# Mutations in a minibinder against antibiotic biosynthesis monooxygenase

The target is an antibiotic biosynthesis monooxygenase from the Terrabacteria group.

Target sequence: MMVLARIRQGDEEQFEAAYAEVTAKVAGTPGHIRDELLRPTADDDRYILLSEWENTAAFLAWEDAPIHKQTTTPLRPYWAGAVERNIHEVAYSLKEI

Starting binder sequence: SLASNMSNEDLLILFLVNQIADEEGIPMTSREAEEFVASLSPKQRKEYYKMAEELEDADDKGKSKKVLKKYGKIVAAALRRFLRLLRRRRKLNQ

The two are predicted to dock like this:
């Protein structure tokens, strides 16, 4: 799952700190693998909140739970404009030695 | 900051206000948005919280634009009026 979001100008450092607190609360959720926050580069002006889950059903179960709203509400005021939400499955992964 | 001391209800209303300002093209500082939320009467807070809950649900699905269009003009009108009065008051105190 990924959320593509522009962050309100000047609030980027505060947002990154808030994200770290939020993601710590998601850890240990059934089916959760890991979370990553990607900063924009020259190609885009959006952050990516990347969340990996064992399957789509595990993610949707967490998303529908009351804890999801309670955990993520502190991040919502940081959005500049609307966010985009996408769910993808990993089709291929290569590990280097 | 004032955002770190706000209740989840206030944070959710702040989310609504920020999103409406962005959608309607209203320039506003974070401090001004917080002052608007703080200025709401108990009746207004109840109304705004209900709108904010609808926006929260849509935001989770990446579909907030429809909700923003639904409430945009009403909230924007209130927000513009507040900012006009707030900024005028600041000038009179100089």
């Amino acid at each position: 799952m990924m959320v593509l979001a522009r962050i309100r100008q000047g609030d980027e450092e505060q947002f990154e700190a808030a994200y770290a607190e939020v993601t710590a609360k998601v850890a240990g959720t059934p089916g959760h693998i890991r979370d990553e926050l990607l900063r924009p580069t020259a190609d885009d002006d959006r952050y990516i909140l990347l969340s990996e889950w064992e399957n789509t059903a595990a993610f949707l179960a967490w998303e529908d739970a009351p804890i999801h709203k309670q955990t993520t509400t502190p991040l919502r005021p940081y959005w500049a404009g609307a966010v985009e939400r996408n769910i993808h499955e990993v089709a291929y992964s290569l590990k280097e030695i | 900051s004032l955002a770190s001391n706000m209740s989840n209800e206030d944070l959710l209303i702040l989310f609504l206000v920020n999103q409406i300002a962005d959608e309607e093209g209203i320039p506003m500082t974070s401090r001004e948005a917080e002052e608007f939320v703080a200025s709401l009467s108990p009746k207004q807070r109840k109304e705004y919280y209900k709108m904010a809950e609808e926006l929260e649900d849509a935001d989770d699905k990446g579909k907030s634009k429809k909700v923003l269009k639904k409430y945009g003009k009403i909230v924007a009108a209130a927000l513009r009026r507040f900012l006009r009065l707030l900024r005028r008051r600041r000038k009179l105190n100089q």

All structures and outcomes here are computational predictions, not laboratory measurements.

## Valine in place of Phe15, alanine in place of Lys61

In the starting design, the initial reference, binder Phe15 in helix 1 rests against target Arg76, Pro77 and Trp79, while Lys61 in helix 3 grazes target Arg85. With valine and alanine at these positions, predicted binding is much weaker. The candidate has no reliable placement on the target. Valine's poor helix propensity may contribute, but the mutations cannot be separated.

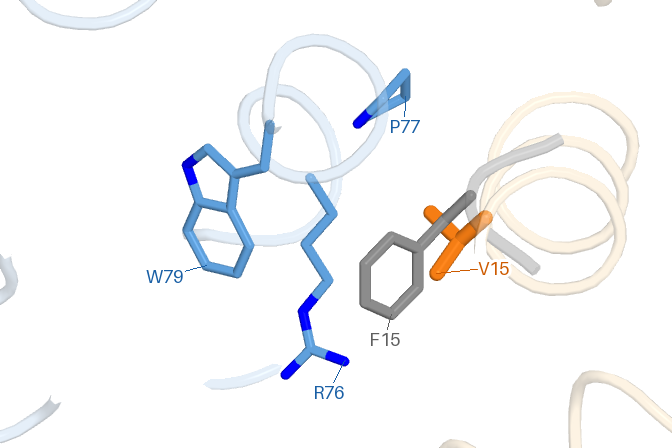
Valine (orange) in place of Phe15 (gray), with target Arg76, Pro77 and Trp79 (blue). In every panel, a dashed line is a polar contact in that particular model; a bond that most other predictions lack is treated as absent in the text.

## Lysine in place of Phe15

Lysine alone replaces the same binder ring beside target Arg76, Pro77 and Trp79. The mutation is predicted to be deleterious, and the complex becomes uncertain. A positive charge probably sits poorly between an arginine and largely nonpolar rings.

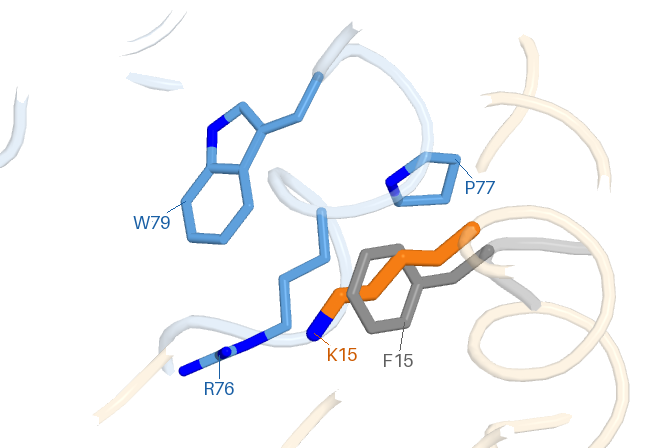
Lysine in place of Phe15, with target Arg76, Pro77 and Trp79.

## Lysine in place of Glu56

Binder Glu56 in helix 3 touches target Lys69, hydrogen-bonds to target Thr73 and forms a salt bridge with target Arg76. Reversing its charge makes predicted binding weaker. No dependable arrangement emerges, plausibly because the target's basic side chains repel lysine.

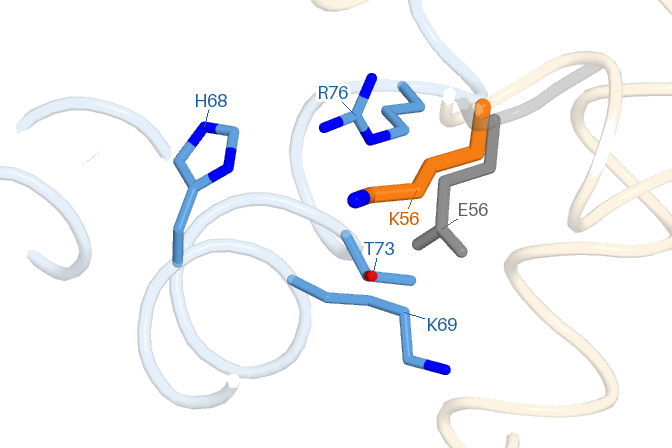
Lysine in place of Glu56, with target His68, Lys69, Thr73 and Arg76.

## Aspartate in place of Asn18

Binder Asn18 in helix 1 lies against target Arg8 and hydrogen-bonds to the backbone of target Pro77. Aspartate is predicted to be strongly deleterious, leaving the binder's position unresolved. A proline backbone can only accept hydrogen bonds, so the loss of asparagine's donor group is a likely cause.

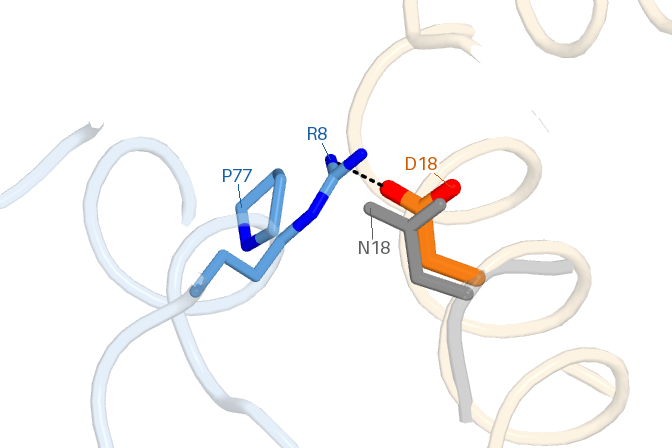
Aspartate in place of Asn18, with target Arg8 and Pro77.

## Alanine in place of Glu56

This candidate shortens the binder glutamate that reaches target Lys69, Thr73 and Arg76. Predicted binding is stronger, and it becomes the reference. Ala56 sits against target Arg76 and hydrogen-bonds to it through the binder backbone. Binder Leu2 now meets target Pro77, and binder Glu53 pairs with target Lys69. A small, helix-favoring residue may let the surfaces settle together better.

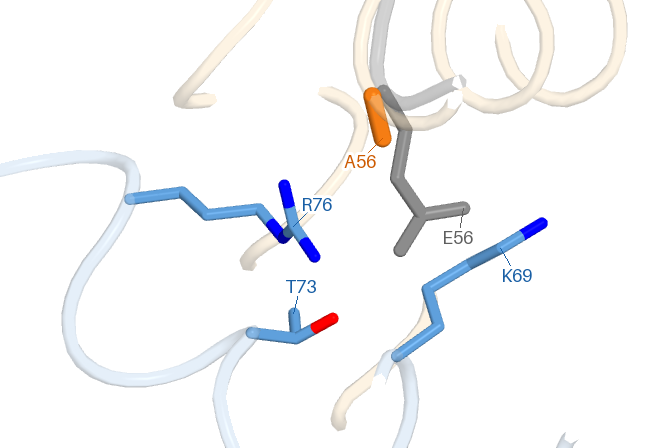
Alanine in place of Glu56, with target Lys69, Thr73 and Arg76.

## Proline in place of Glu53, valine in place of Asp57

Both acidic residues lie in binder helix 3 and form salt bridges with target Lys69. Replacing them makes predicted binding much weaker, with no trustworthy model of the complex. Proline may distort the helix, and the target lysine loses these partners; either could be responsible.

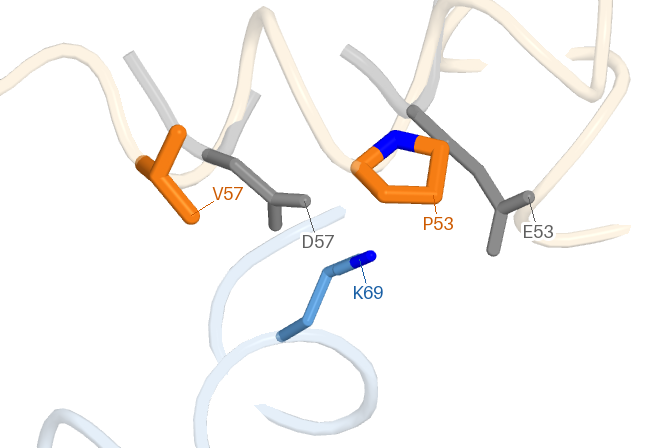
Proline in place of Glu53 and valine in place of Asp57, overlaid on the earlier pose, with target Lys69.

## Aspartate in place of Lys61

In the current reference, binder Lys61 forms salt bridges with target Glu63 and Asp64, although it also lies near the positive target Arg85. Aspartate is predicted to be deleterious. It only brushes target Ala82, while target Arg76 loses its packing with binder Ala56 and its salt bridge with binder Asp60. Repulsion from the target's acidic pair may displace helix 3.

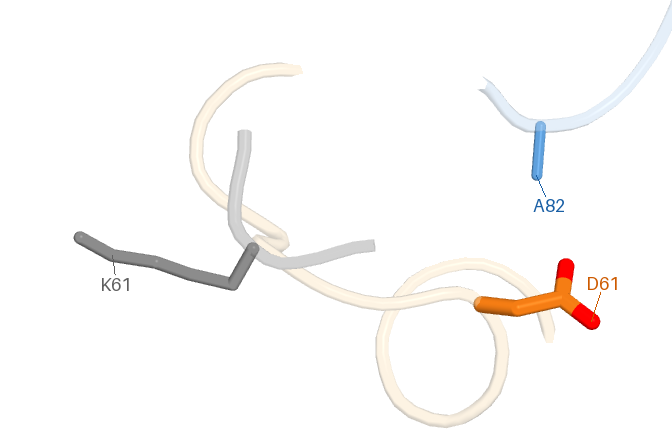
Aspartate in place of Lys61, with the old binder overlaid on the new pose near target Ala82.

## Tryptophan in place of Phe15

A larger ring replaces the binder phenylalanine facing target Arg76, Pro77 and Trp79. Predicted binding is much weaker, and the binder cannot be placed with confidence. The indole is probably too bulky for this site.

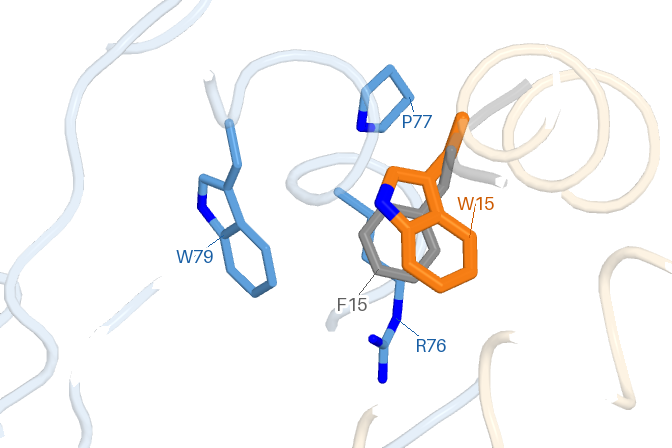
Tryptophan in place of Phe15, with target Arg76, Pro77 and Trp79.

## Glycine in place of Glu53

Glycine removes a binder side chain that pairs with target Lys69. The mutation is predicted to be neutral and is not retained. Gly53 scarcely reaches the lysine, and binder Leu2 leaves target Pro77 and Tyr78. This salt bridge appears dispensable, so its loss alone is unlikely to explain the earlier result with proline and valine.

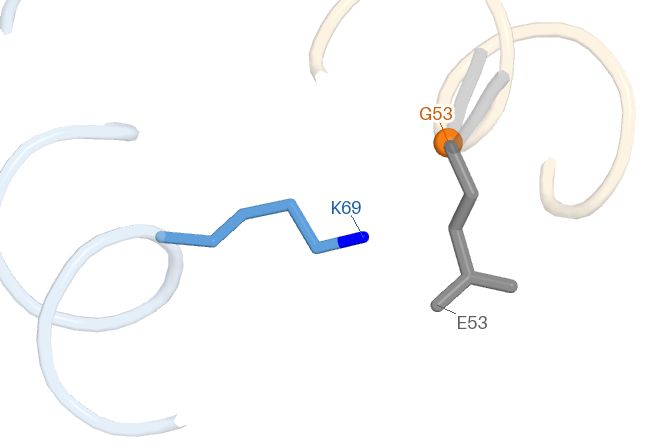
Glycine in place of Glu53, with target Lys69.

## Histidine in place of Met28, proline in place of Lys66

Binder Met28, in a loop, makes marginal contact with target Arg8, and Lys66 in binder helix 4 has no consistent target partner. Together the mutations are predicted to be beneficial, and both enter the reference. His28 hydrogen-bonds to target Arg8, Pro66 stays unengaged, and binder Leu2 loses contact with target Pro77. The new hydrogen bond is a plausible explanation, but neither mutation is tested alone.

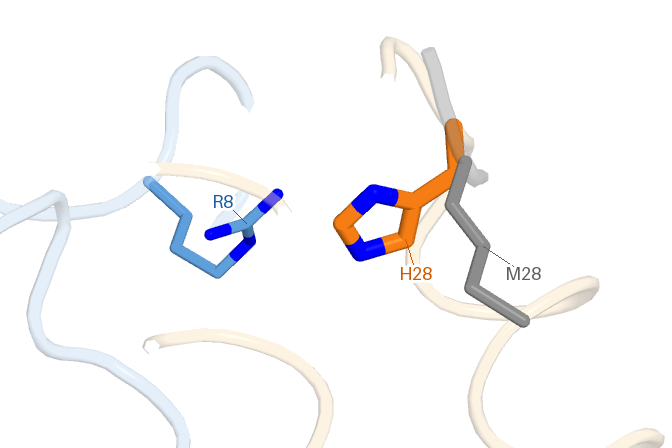
Histidine in place of Met28, with target Arg8.

## Arginine in place of Leu11, glutamate in place of Ala56

Binder Leu11 in helix 1 covers target Pro74 and Pro77, and binder Ala56 touches target Arg76. With both replaced, predicted binding is weaker. Arg11 retains only target Pro74, whereas Glu56 recovers its original contacts and binder Asp59 pairs with target Arg85. Binder Phe15, Glu53 and Asp60 lose interactions with target Pro77, Lys69 and His68, respectively. Poorer nonpolar packing and renewed bulk at position 56 could both contribute.

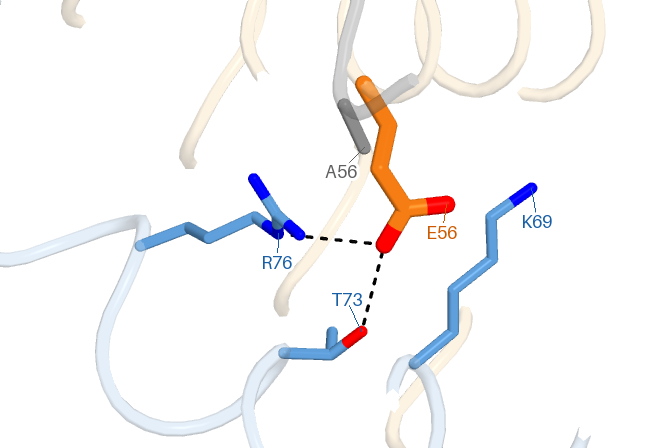
Glutamate in place of Ala56, with target Lys69, Thr73 and Arg76.

## Tyrosine in place of Phe15, arginine in place of Lys91

Binder Phe15 still contacts target Arg76, Pro77 and Trp79, while Lys91 in binder helix 4 makes no lasting target contact. The pair is predicted to be neutral, so the reference stands. Tyr15 keeps the same partners and Arg91 finds none, suggesting that the added hydroxyl is simply tolerated.

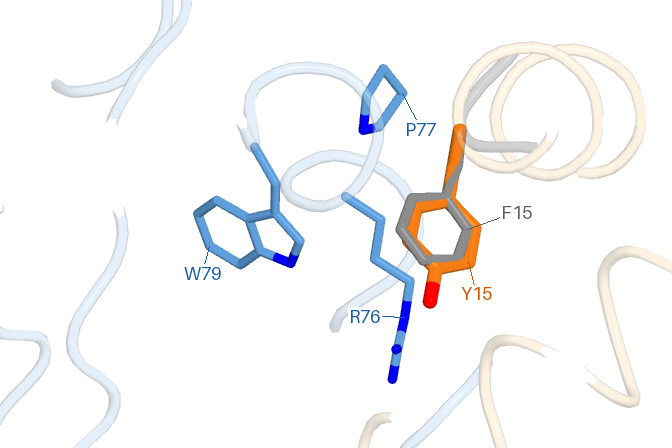
Tyrosine in place of Phe15, with target Arg76, Pro77 and Trp79.

## Alanine in place of Phe15

Alanine removes the binder ring from target Arg76, Pro77 and Trp79. Predicted binding is stronger, and the mutation is carried forward. Ala15 still touches target Arg76 and Pro77. Binder Leu11 and Gln19 gain packing against target Thr73 and Trp79, respectively, and binder Asn18 gains a hydrogen bond to target Arg8. Polar links from binder Asn8, Asp22 and Glu53 to target Gln70, Arg8 and Lys69, respectively, disappear. A methyl group may allow helix 1 to seat more closely, outweighing those losses.

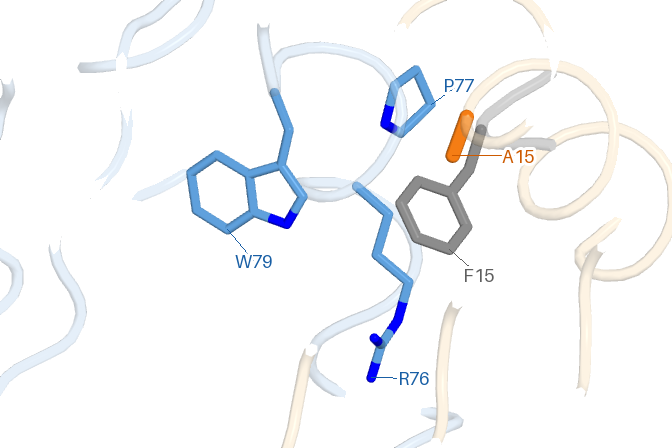
Alanine in place of Phe15, with target Arg76, Pro77 and Trp79.

## Lysine in place of Arg81

Binder Arg81 in helix 4 has no persistent contact with the target. Lysine leaves predicted binding essentially unchanged and is not kept. It also finds no partner, as expected for a conservative exchange outside the interface.

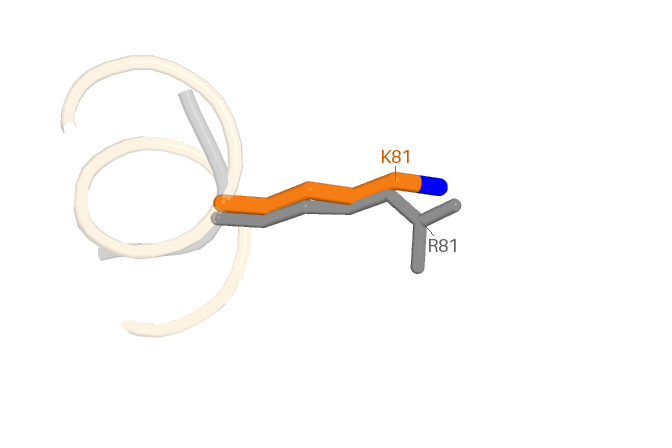
Lysine in place of Arg81, with no target residue near enough to show.

## Glutamate in place of Asp59

Binder Asp59 in helix 3 lies against target Val83. Lengthening it by a methylene is predicted to be strongly deleterious. Glu59 keeps that contact and adds a salt bridge with target Arg76, but hydrogen bonds are lost from binder Asn18 and the His28 backbone to target Arg8, and from binder Gln19 to target Gly81. The new pairing may pull the binder out of register elsewhere.

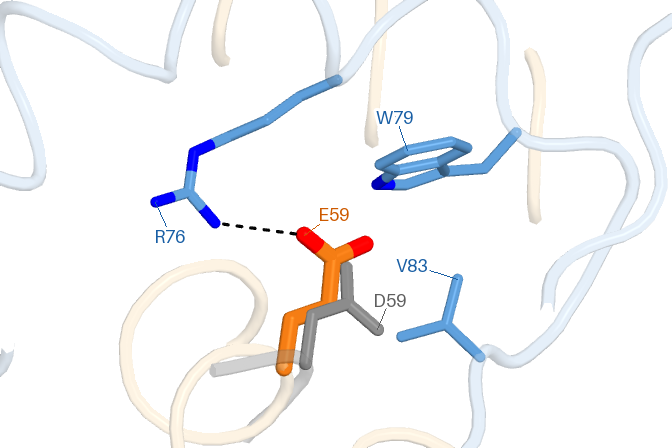
Glutamate in place of Asp59, with target Arg76, Trp79 and Val83.

## Methionine in place of Ala15

Binder Ala15 nestles against target Arg76 and Pro77. With methionine there, predicted binding is weaker. Met15 touches only the arginine, suggesting that the longer chain cannot reproduce alanine's close fit.

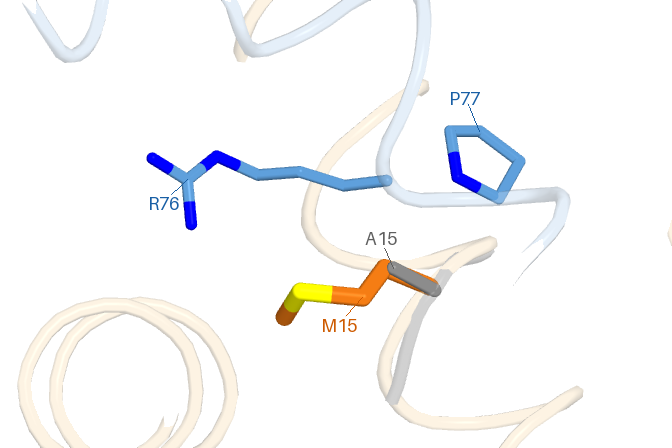
Methionine in place of Ala15, with target Arg76 and Pro77.

## Lysine in place of Pro42, glycine in place of Lys91

Neither Pro42 in binder helix 3 nor Lys91 in helix 4 engages the target consistently. The combination is predicted to be neutral and is not adopted. The new residues also remain off the interface, which probably accounts for the result.

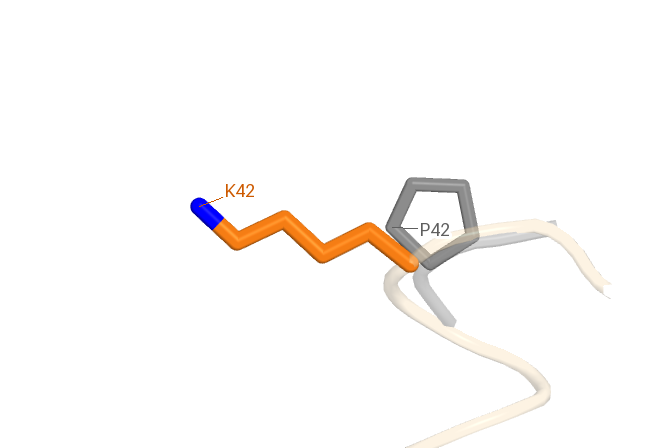
Lysine in place of Pro42, with no target residue near enough to show.

## Aspartate in place of Glu23

Binder Glu23 in helix 1 touches target Gly81 and hydrogen-bonds to the backbone of target Ala82. Shortening it makes predicted binding weaker. Asp23 holds no stable target contact, so reach appears to matter even when charge is preserved.

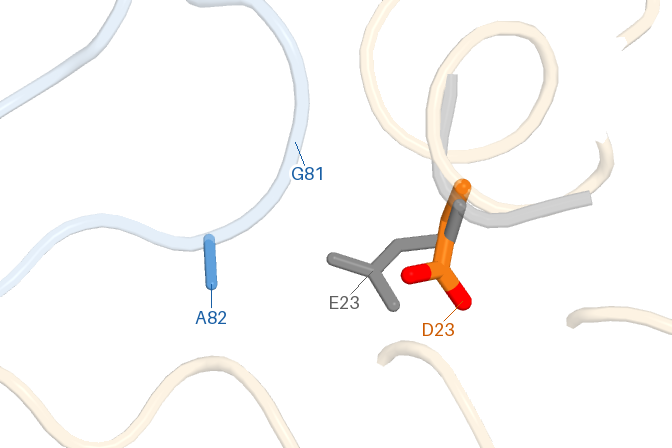
Aspartate in place of Glu23, with target Gly81 and Ala82.

## Final design and target preferences

The best design carries alanine in place of Phe15, histidine in place of Met28, alanine in place of Glu56 and proline in place of Lys66. Its predicted binding is much stronger than that of the starting design, and its interface is modelled with confidence.

Final binder sequence: SLASNMSNEDLLILALVNQIADEEGIPHTSREAEEFVASLSPKQRKEYYKMAEELADADDKGKSKPVLKKYGKIVAAALRRFLRLLRRRRKLNQ

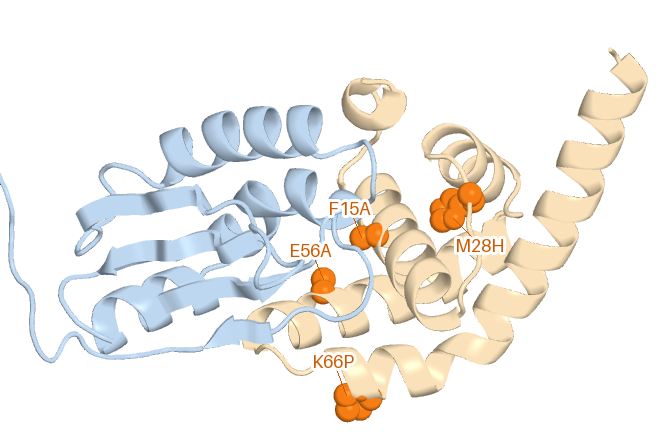
The final complex, with the target pale blue, the binder pale orange and side chains that differ from the start as orange spheres.

The predictions favor a binder whose helix 1 lays nonpolar Leu11, Leu12 and Leu14 over the patch formed by target Thr73, Pro74 and Pro77. Beside target Arg76, alanine is the best residue tried at both binder positions 15 and 56, even though the original side chains touch more of the target.

Around this core, they favor polar groups of the appropriate length and chemistry. Binder Asn18 donates a hydrogen bond to the backbone of target Pro77, while binder Gln19, Asp22 and the long Glu23 engage the target backbone at Gly81 and Ala82. In helix 3, the short Asp59 suits target Val83, acidic Asp57 and Asp60 pair with target Lys69 and Arg76, and basic Lys61 complements target Glu63 and Asp64. Binder His28 bonds to target Arg8, although its contribution cannot be separated from that of binder Pro66.

The predictions disfavor tryptophan, lysine or methionine at binder position 15, lysine at 56, glutamate at 59, and aspartate at 18, 23 or 61. Arginine at 11, valine at 15 or 57, proline at 53 and alanine at 61 are suspect, but appear only in paired mutations. The changes tried at 42, 81 and 91 make little predicted difference, and an added salt bridge does not guarantee an improvement.